# Substitutions in a nanobody against a DinB-like protein

The site on this DinB-like domain-containing protein from unclassified Chloroflexota posed a mixed chemical problem. Exposed leucines and phenylalanines lay near acidic side chains, so a binder had to cover greasy surface without stranding charges or backbone polar groups.

Target sequence: MNFDVYIQVKRTGRTHAHVPDFPGCNWLADTPEIAWDRAEMSISAHLSWLRKYSLLKLPEDVSVIPCLVQRHKSCAREGNLIGFFESEREPVSTEEIPNFLDLMKCARIDLLAQVHDLPEEILHWKPEPDSWSIEETLRHVAGAERWYLTRILEPATIPHFKPCKSVWKRLEMVRAVVLDCLSMLSKVERSVVVADESGELWSARKVFRRYVEHEREHTAHTQEILELYKSSR

Starting nanobody: QVQLVEYGGGSVQAGGYLRLSCVASGSISRIKYTGWYRQAPGKERELVASIYDGGSTHYADSVKGRFTISRDNAKNTVYLQMNSLKPEDTAVYYCAALKLGGGPLTYWGQGTQVTVSS

In silico complex, binder last:
Amino acid sequence: MNFDVYIQVKRTGRTHAHVPDFPGCNWLADTPEIAWDRAEMSISAHLSWLRKYSLLKLPEDVSVIPCLVQRHKSCAREGNLIGFFESEREPVSTEEIPNFLDLMKCARIDLLAQVHDLPEEILHWKPEPDSWSIEETLRHVAGAERWYLTRILEPATIPHFKPCKSVWKRLEMVRAVVLDCLSMLSKVERSVVVADESGELWSARKVFRRYVEHEREHTAHTQEILELYKSSR
Amino acid sequence: QVQLVEYGGGSVQAGGYLRLSCVASGSISRIKYTGWYRQAPGKERELVASIYDGGSTHYADSVKGRFTISRDNAKNTVYLQMNSLKPEDTAVYYCAALKLGGGPLTYWGQGTQVTVSS
Repeated sequence: MNFDVYIQVKRTGRTHAHVPDFPGCNWLADTPEIAWDRAEMSISAHLSWLRKYSLLKLPEDVSVIPCLVQRHKSCAREGNLIGFFESEREPVSTEEIPNFLDLMKCARIDLLAQVHDLPEEILHWKPEPDSWSIEETLRHVAGAERWYLTRILEPATIPHFKPCKSVWKRLEMVRAVVLDCLSMLSKVERSVVVADESGELWSARKVFRRYVEHEREHTAHTQEILELYKSSR
Repeated sequence: QVQLVEYGGGSVQAGGYLRLSCVASGSISRIKYTGWYRQAPGKERELVASIYDGGSTHYADSVKGRFTISRDNAKNTVYLQMNSLKPEDTAVYYCAALKLGGGPLTYWGQGTQVTVSS
């Protein structure tokens, strides 16, 4: 099976590869050549993740054939191509929405499995005075979820979130509003491509991808904090 | 939003042949895989043959050399040519497709009966 790979290369050569048709399938490498060499392994790992959650029901012998579709040199502020893939111009269909929501829910299960039962000491611990604790990381996850909605929704149409001191209640309340808003996207909202104030392009397809990626990025971040805690004892 | 309809099922004597068609309609862009499956009474559904968007094919050992899967992109149709039919090939035959868009989306046809009499 062919997998369409999109590559963003920084001036340093550091490379971020994505398979946007499989939201959350991404990897980092020091060079575009290394990113390409890792493509089969990284895609296979993502297919295993999908099978773990019963999100993929293909025969197990599906071959992975990476296909380079798009390669960008990442220039700061080049406008409409910063972190946006040409495939993400395609409108999100109503049949795709439940699949995107399931990916977001499964990524949340991974995050909560990592952190939910941690003692308060570990939850508030910081590797460095200027770094985030696990709790602060979780507050950032909750805070970013509204921001992603505002990329494609008018802010006035998004329900207000009640203040709460519990990070667990905040994660739950914000996610419930986000899932409801995303399930109810209008045809226009599923179809538009908009530029933000920095010239960065957004579409519903990109917003869904960023929800999944952002959750998984911070799951890895909380794992790193936990490992640093363990090694500091 | 993908509909799959199977055609070409029926009754045939052992040693005969049939050609099944799977016609795809609706939002059919980005179909990456089409497979033929079969289910005999009291048995689990099994893969018979598959074709990928790159054109590679796969066959179950029980049908190798007798069945051929092919695709006509102009007609949005996947065929299963079944030669040298045996009573053991008697089943309901299903078409399945995998579409990509927001992750994997799987679609199934309603099935077509194939009956091979001895």

Numbering is sequential along each chain, not an antibody scheme. All structures and outcomes here were computed, with the interface of each model assessed and nothing measured.

Initially, the binder's CDR3 rested L100 against target D21 and F22, and P104 against target F22, L50 and L56. Binder R30 paired with target D21, while binder K32 and Y52 touched target M1.

## G102I

G102I, compared with the starting design, was predicted to reduce affinity greatly. The binder's glycine had hydrogen-bonded through its backbone to target E96 and N99. The isoleucine candidate could not be docked reliably, perhaps because a branched side chain strained this turn.

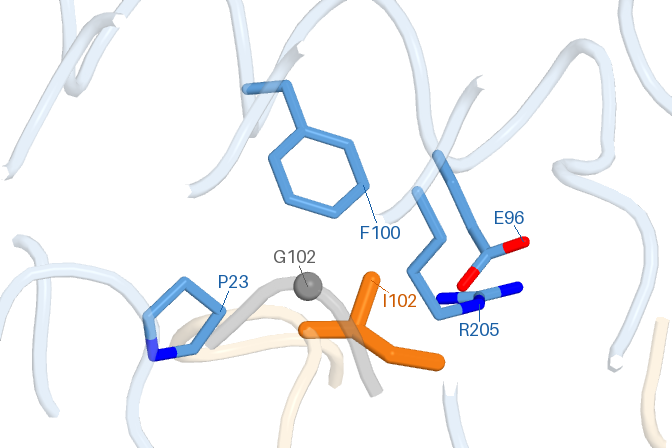
G102I near target P23, E96, F100 and R205, with the old side chain gray, the new one orange and target residues blue. Each close-up shows one of several predicted models, with close polar atoms joined by dashes; the description keeps to bonds found in a majority of the models.

## G102N

Versus the running best, still the starting design, G102N was predicted to bind far worse. Its placement was also uncertain. With both polar and greasy replacements faring badly, glycine's small size or backbone freedom probably mattered.

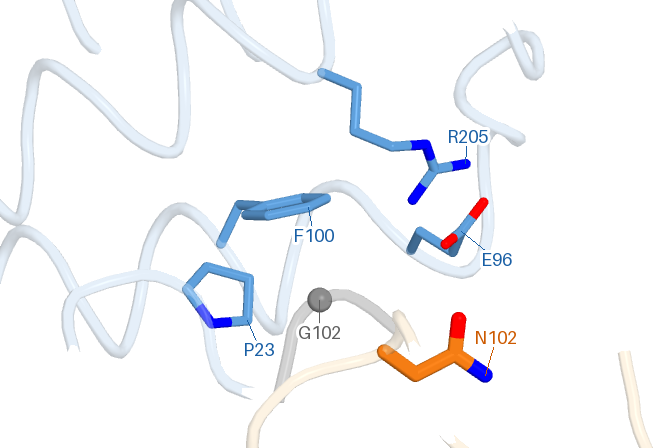
G102N beside target P23, E96, F100 and R205.

## L105R

Carrying L105R, the modelled complex appeared more stable than the running best. The leucine had leaned against target E95 and N99. Arginine hydrogen-bonded to N99, including its backbone, and formed a salt bridge with target D102, plausibly a better match for this polar, acidic helix.

Binder S27 gained a hydrogen bond to target E95, and binder T106 one to the backbone of target K57, while binder K99 and Y107 lost their bonds to E95. L105R was carried forward.

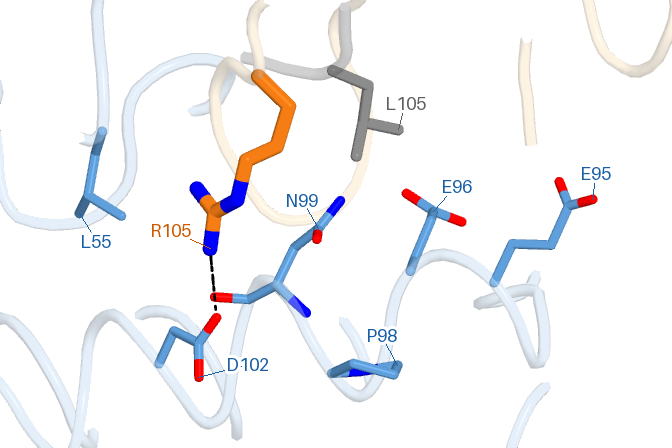
L105R among target L55, E95, E96, P98, N99 and D102.

## G101T+G103M+P104F

The G101T+G103M+P104F candidate, built from the running best, was predicted to be much the weaker binder. Binder G101 had made a backbone hydrogen bond to target N99, G103 had only grazed the target, and P104 had occupied the hydrophobic patch. No dependable complex emerged, and no single substitution could be blamed.

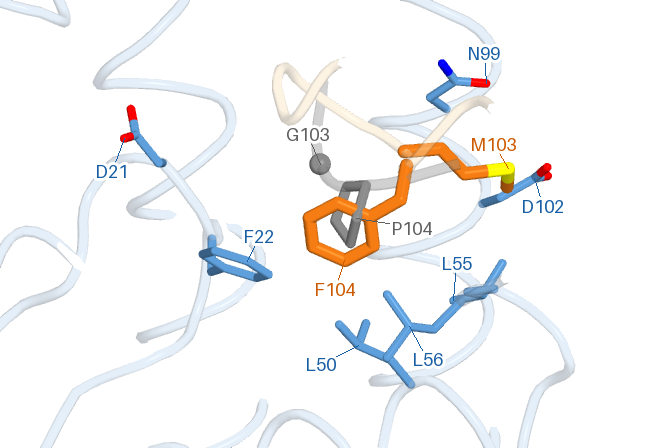
P104F and G103M with target D21, F22, L50, L55, L56, N99 and D102.

## S27I+Y52E+L100M

S27I+Y52E+L100M, compared with the running best, was predicted to reduce affinity sharply. It removed the serine hydroxyl that had bonded to target E95, put a charge where tyrosine had covered target M1 and V62, and altered the residue against target D21 and F22. Without a trustworthy model, these effects could not be separated.

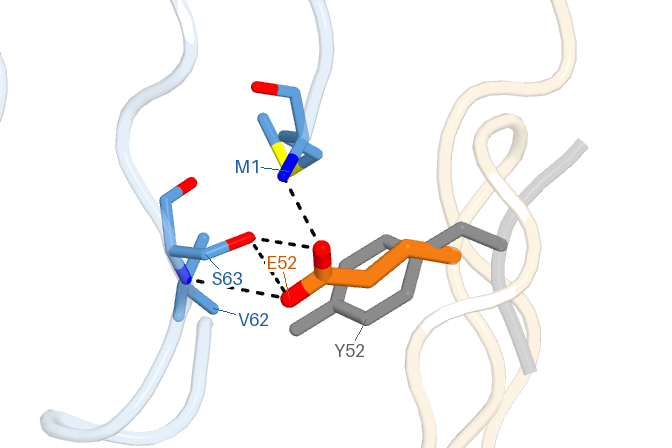
Y52E near target M1, V62 and S63.

## R30Y+K32N+G102T

Versus the running best, R30Y+K32N+G102T was expected to bind much worse. Binder R30 had formed a salt bridge with target D21, though near the like charge of target R205, and binder K32 had engaged target M1 and N2. The candidate found no convincing placement. Losing binder G102 might have sufficed, given the earlier substitutions there.

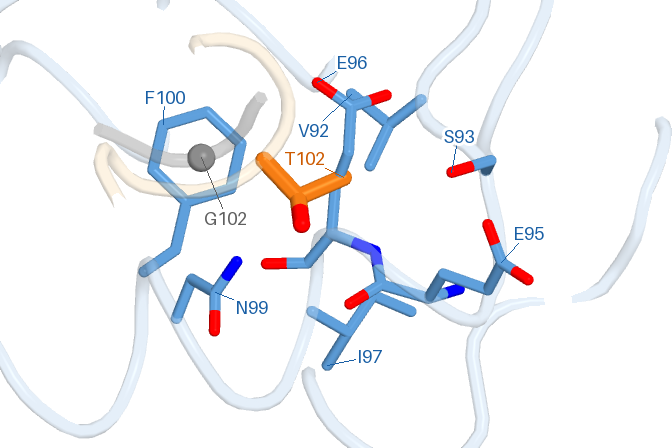
G102T, laid onto the earlier design's pose, with target V92, S93, E95, E96, I97, N99 and F100.

## P104W

Carrying P104W, the predicted complex appeared far less stable than the running best. Proline had nestled against target F22, L50 and L56. Tryptophan suited that chemistry in principle, but its position could not be established, so this loop may have been unable to accommodate the change.

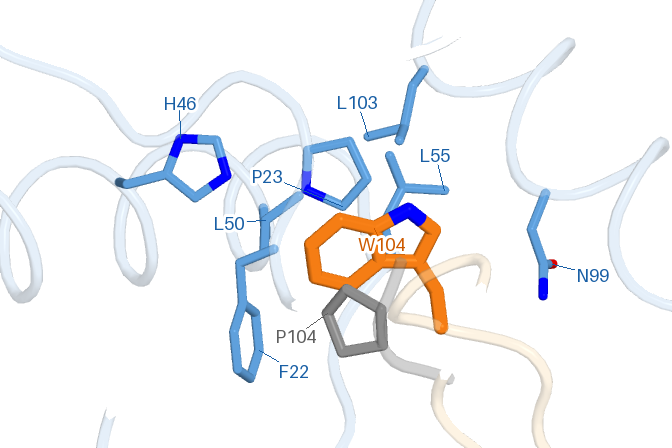
P104W with target F22, P23, H46, L50, L55, N99 and L103.

## G101L

Built from the running best, the G101L candidate was the weaker binder in the prediction. The nanobody shifted, trading the glycine's backbone bond to target N99 for backbone bonds to target D21 and R205, with leucine lying against R205. Binder D53 gained contacts with target M1 and N2, but binder S27, L98 and L100 lost theirs with target E95, M1 and D21, respectively. The gains apparently did not cover the losses.

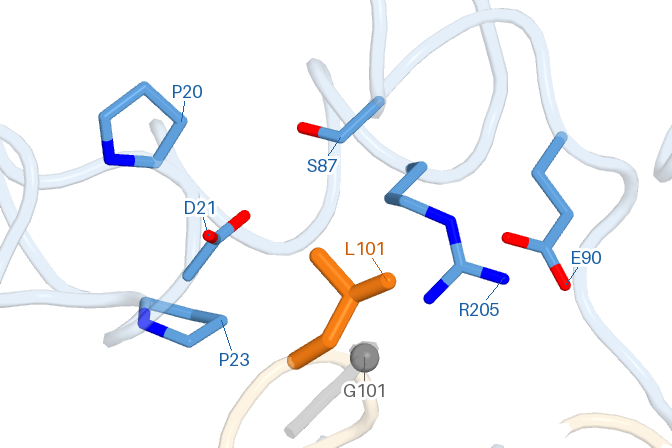
G101L, with the old binder laid onto the new pose, near target P20, D21, P23, S87, E90 and R205.

## P104I

P104I, compared with the running best, was predicted to reduce affinity severely. No reliable arrangement replaced proline's contacts with target F22, L50 and L56. Hydrophobicity alone seemed insufficient here.

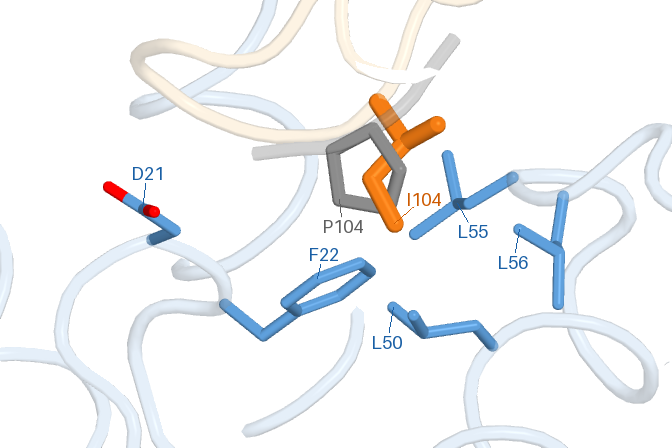
P104I beside target D21, F22, L50, L55 and L56.

## Y52K

Versus the running best, Y52K was computed to bind far worse. The tyrosine had covered target M1 and V62, and the lysine candidate had no credible docking. A charge may have suited these nonpolar side chains poorly, which would also fit the candidate containing Y52E.

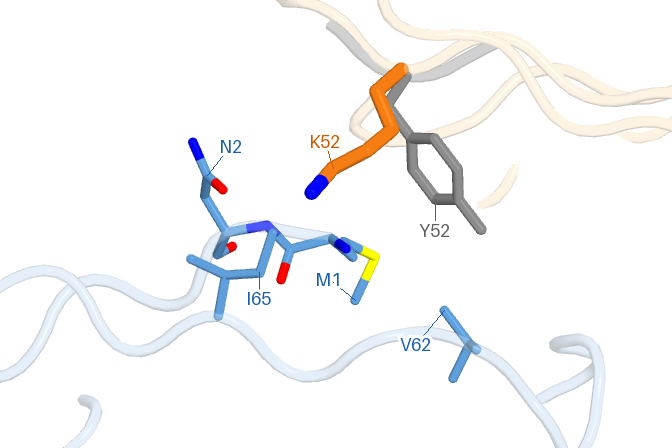
Y52K, laid onto the earlier design's pose, with target M1, N2, V62 and I65.

## I28T+L100V+P104W

Carrying I28T+L100V+P104W, the modelled complex appeared far more stable than the running best. Tryptophan kept proline's contacts with target F22, L50 and L56, added target L55, and bonded through its backbone to target N99. Valine still touched target D21 and F22, while binder position 28 made no lasting contact before or after.

The nanobody shifted. Binder R30 gained a salt bridge with target D4, and binder Y52 and D53 reached target P59 and N2, while binder Q1 and S27 let go of target E95.

Since P104W alone had fared badly, the benefit needed at least one companion substitution. The smaller valine may have let the loop seat tryptophan, but no candidate isolated that effect. All three were carried forward.

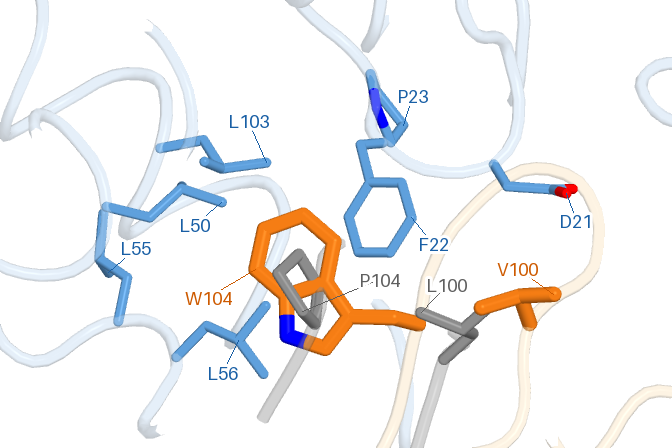
P104W and L100V with target D21, F22, P23, L50, L55, L56 and L103.

## R30N+D53G+W104L

The R30N+D53G+W104L candidate, derived from the new running best, was predicted to be by far the weaker binder. It gave up arginine's salt bridges with target D4 and D21, aspartate's bond to the target N2 backbone, and tryptophan's broad hydrophobic cover. Its binding geometry was unresolved, and any of these losses could have contributed.

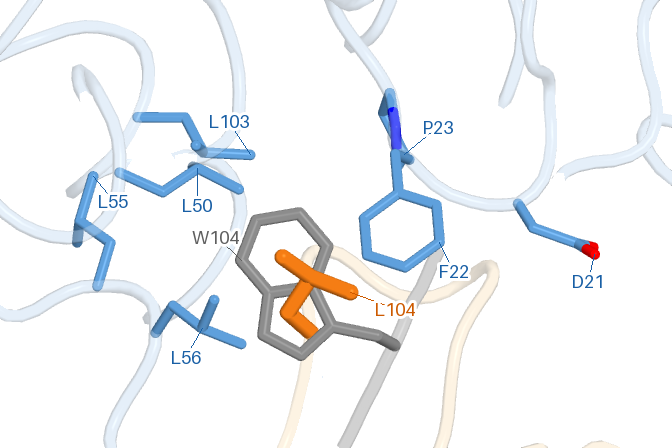
W104L near target D21, F22, P23, L50, L55, L56 and L103.

## Y52P

Y52P, compared with the running best, was predicted to enhance affinity. Tyrosine had touched target M1, P59 and V62, whereas proline touched only M1. However, binder G54 gained a backbone-to-backbone hydrogen bond with M1. Proline may have shaped CDR2 for that bond while keeping the contact nonpolar. Y52P was carried forward.

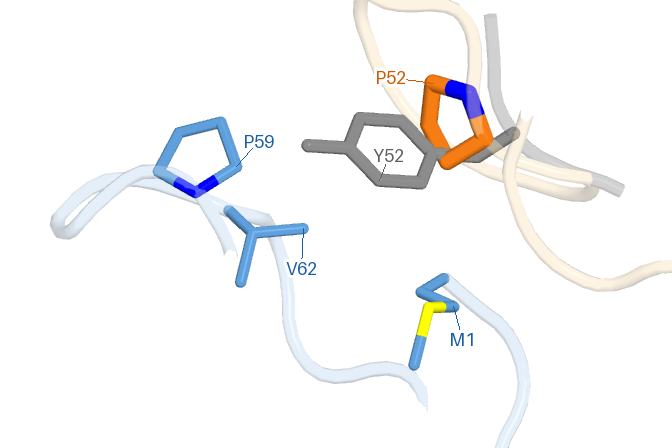
Y52P with target M1, P59 and V62.

## G103K

Versus the running best, G103K was predicted to bind much worse. Glycine's backbone bond with target D21 gave way to lysine lying against target P23, E96 and F100. Binder G102 also lost its bond to target R205, and binder W104 its contact with target N99, suggesting that the side chain displaced the loop.

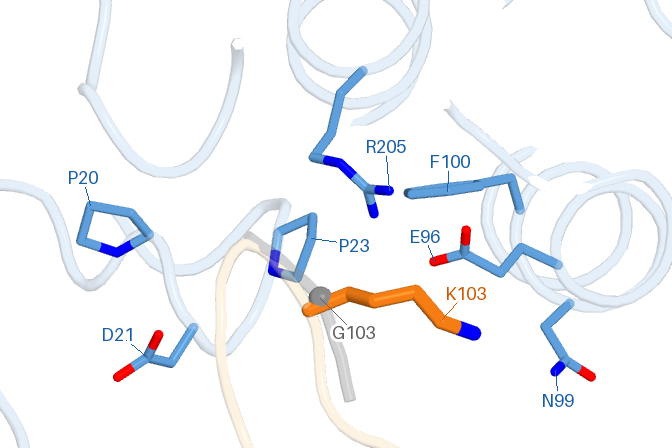
G103K among target P20, D21, P23, E96, N99, F100 and R205.

## G103E

Carrying G103E, the computed complex appeared much less stable than the running best. The backbone bond with target D21 again vanished, and glutamate sat against the like charge of target E96. Binder K32 gained salt bridges with target D4 and D21, but binder R30 lost its bridge to D4. Since both charges fared badly, having a side chain here was the likelier shared problem.

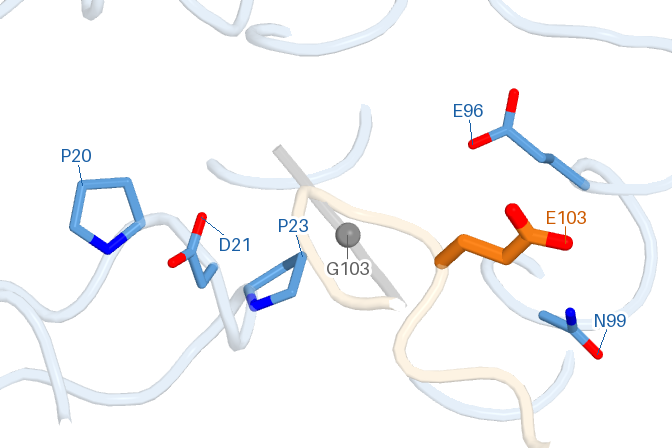
G103E beside target P20, D21, P23, E96 and N99.

## Y33L+G54D+W104Y

Built from the running best, Y33L+G54D+W104Y was the weaker binder in the model. Binder L33 lost contact with target L58, and binder Y104 no longer reached target P23, L55 or N99. Binder D54 bonded to the target M1 backbone and touched target I65. Binder R30 exchanged target D4 and D21 for E90, while binder K32 picked up D21. Reduced hydrophobic cover was a plausible cause, though the substitutions were not separated.

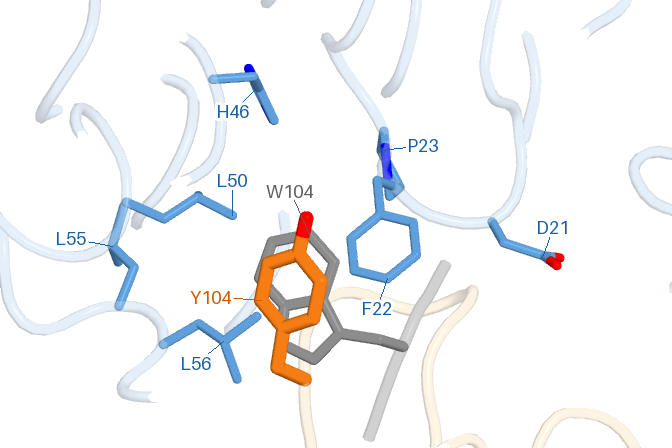
W104Y with target D21, F22, P23, H46, L50, L55 and L56.

## What this target wants from a binder

The overall best carried I28T+Y52P+L100V+P104W+L105R. It had a confidently modelled interface and was predicted to bind far better than the starting design.

Final nanobody: QVQLVEYGGGSVQAGGYLRLSCVASGSTSRIKYTGWYRQAPGKERELVASIPDGGSTHYADSVKGRFTISRDNAKNTVYLQMNSLKPEDTAVYYCAALKVGGGWRTYWGQGTQVTVSS

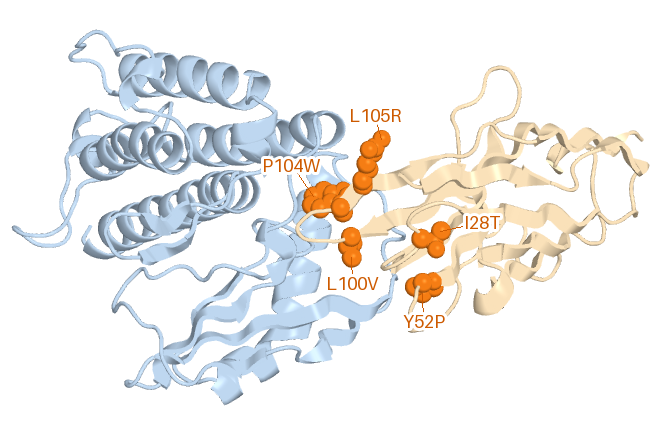
The whole final complex, with the target pale blue, the binder pale orange and side chains that differ from the start as orange spheres.

The predictions favored broad aromatic cover from binder W104 over target F22, P23, L50, L55, L56 and L103, but only in the context of T28 and V100. They favored glycine at binder positions 101 to 103, whose backbone ultimately bonded to target D21 and R205.

Around target M1, the preferred design combined nonpolar contacts from binder Y33, P52 and L98 with hydrogen bonds from binder K32, D53 and G54 to the target's backbone. Positive side chains suited the acidic edges. Binder R30 bridged target D4 and D21, and binder R105 ended against target E95, without its earlier salt bridge.

The predictions argued against side chains in the glycine turn, charge at binder position 52, and changing binder position 104 without regard to the surrounding loop.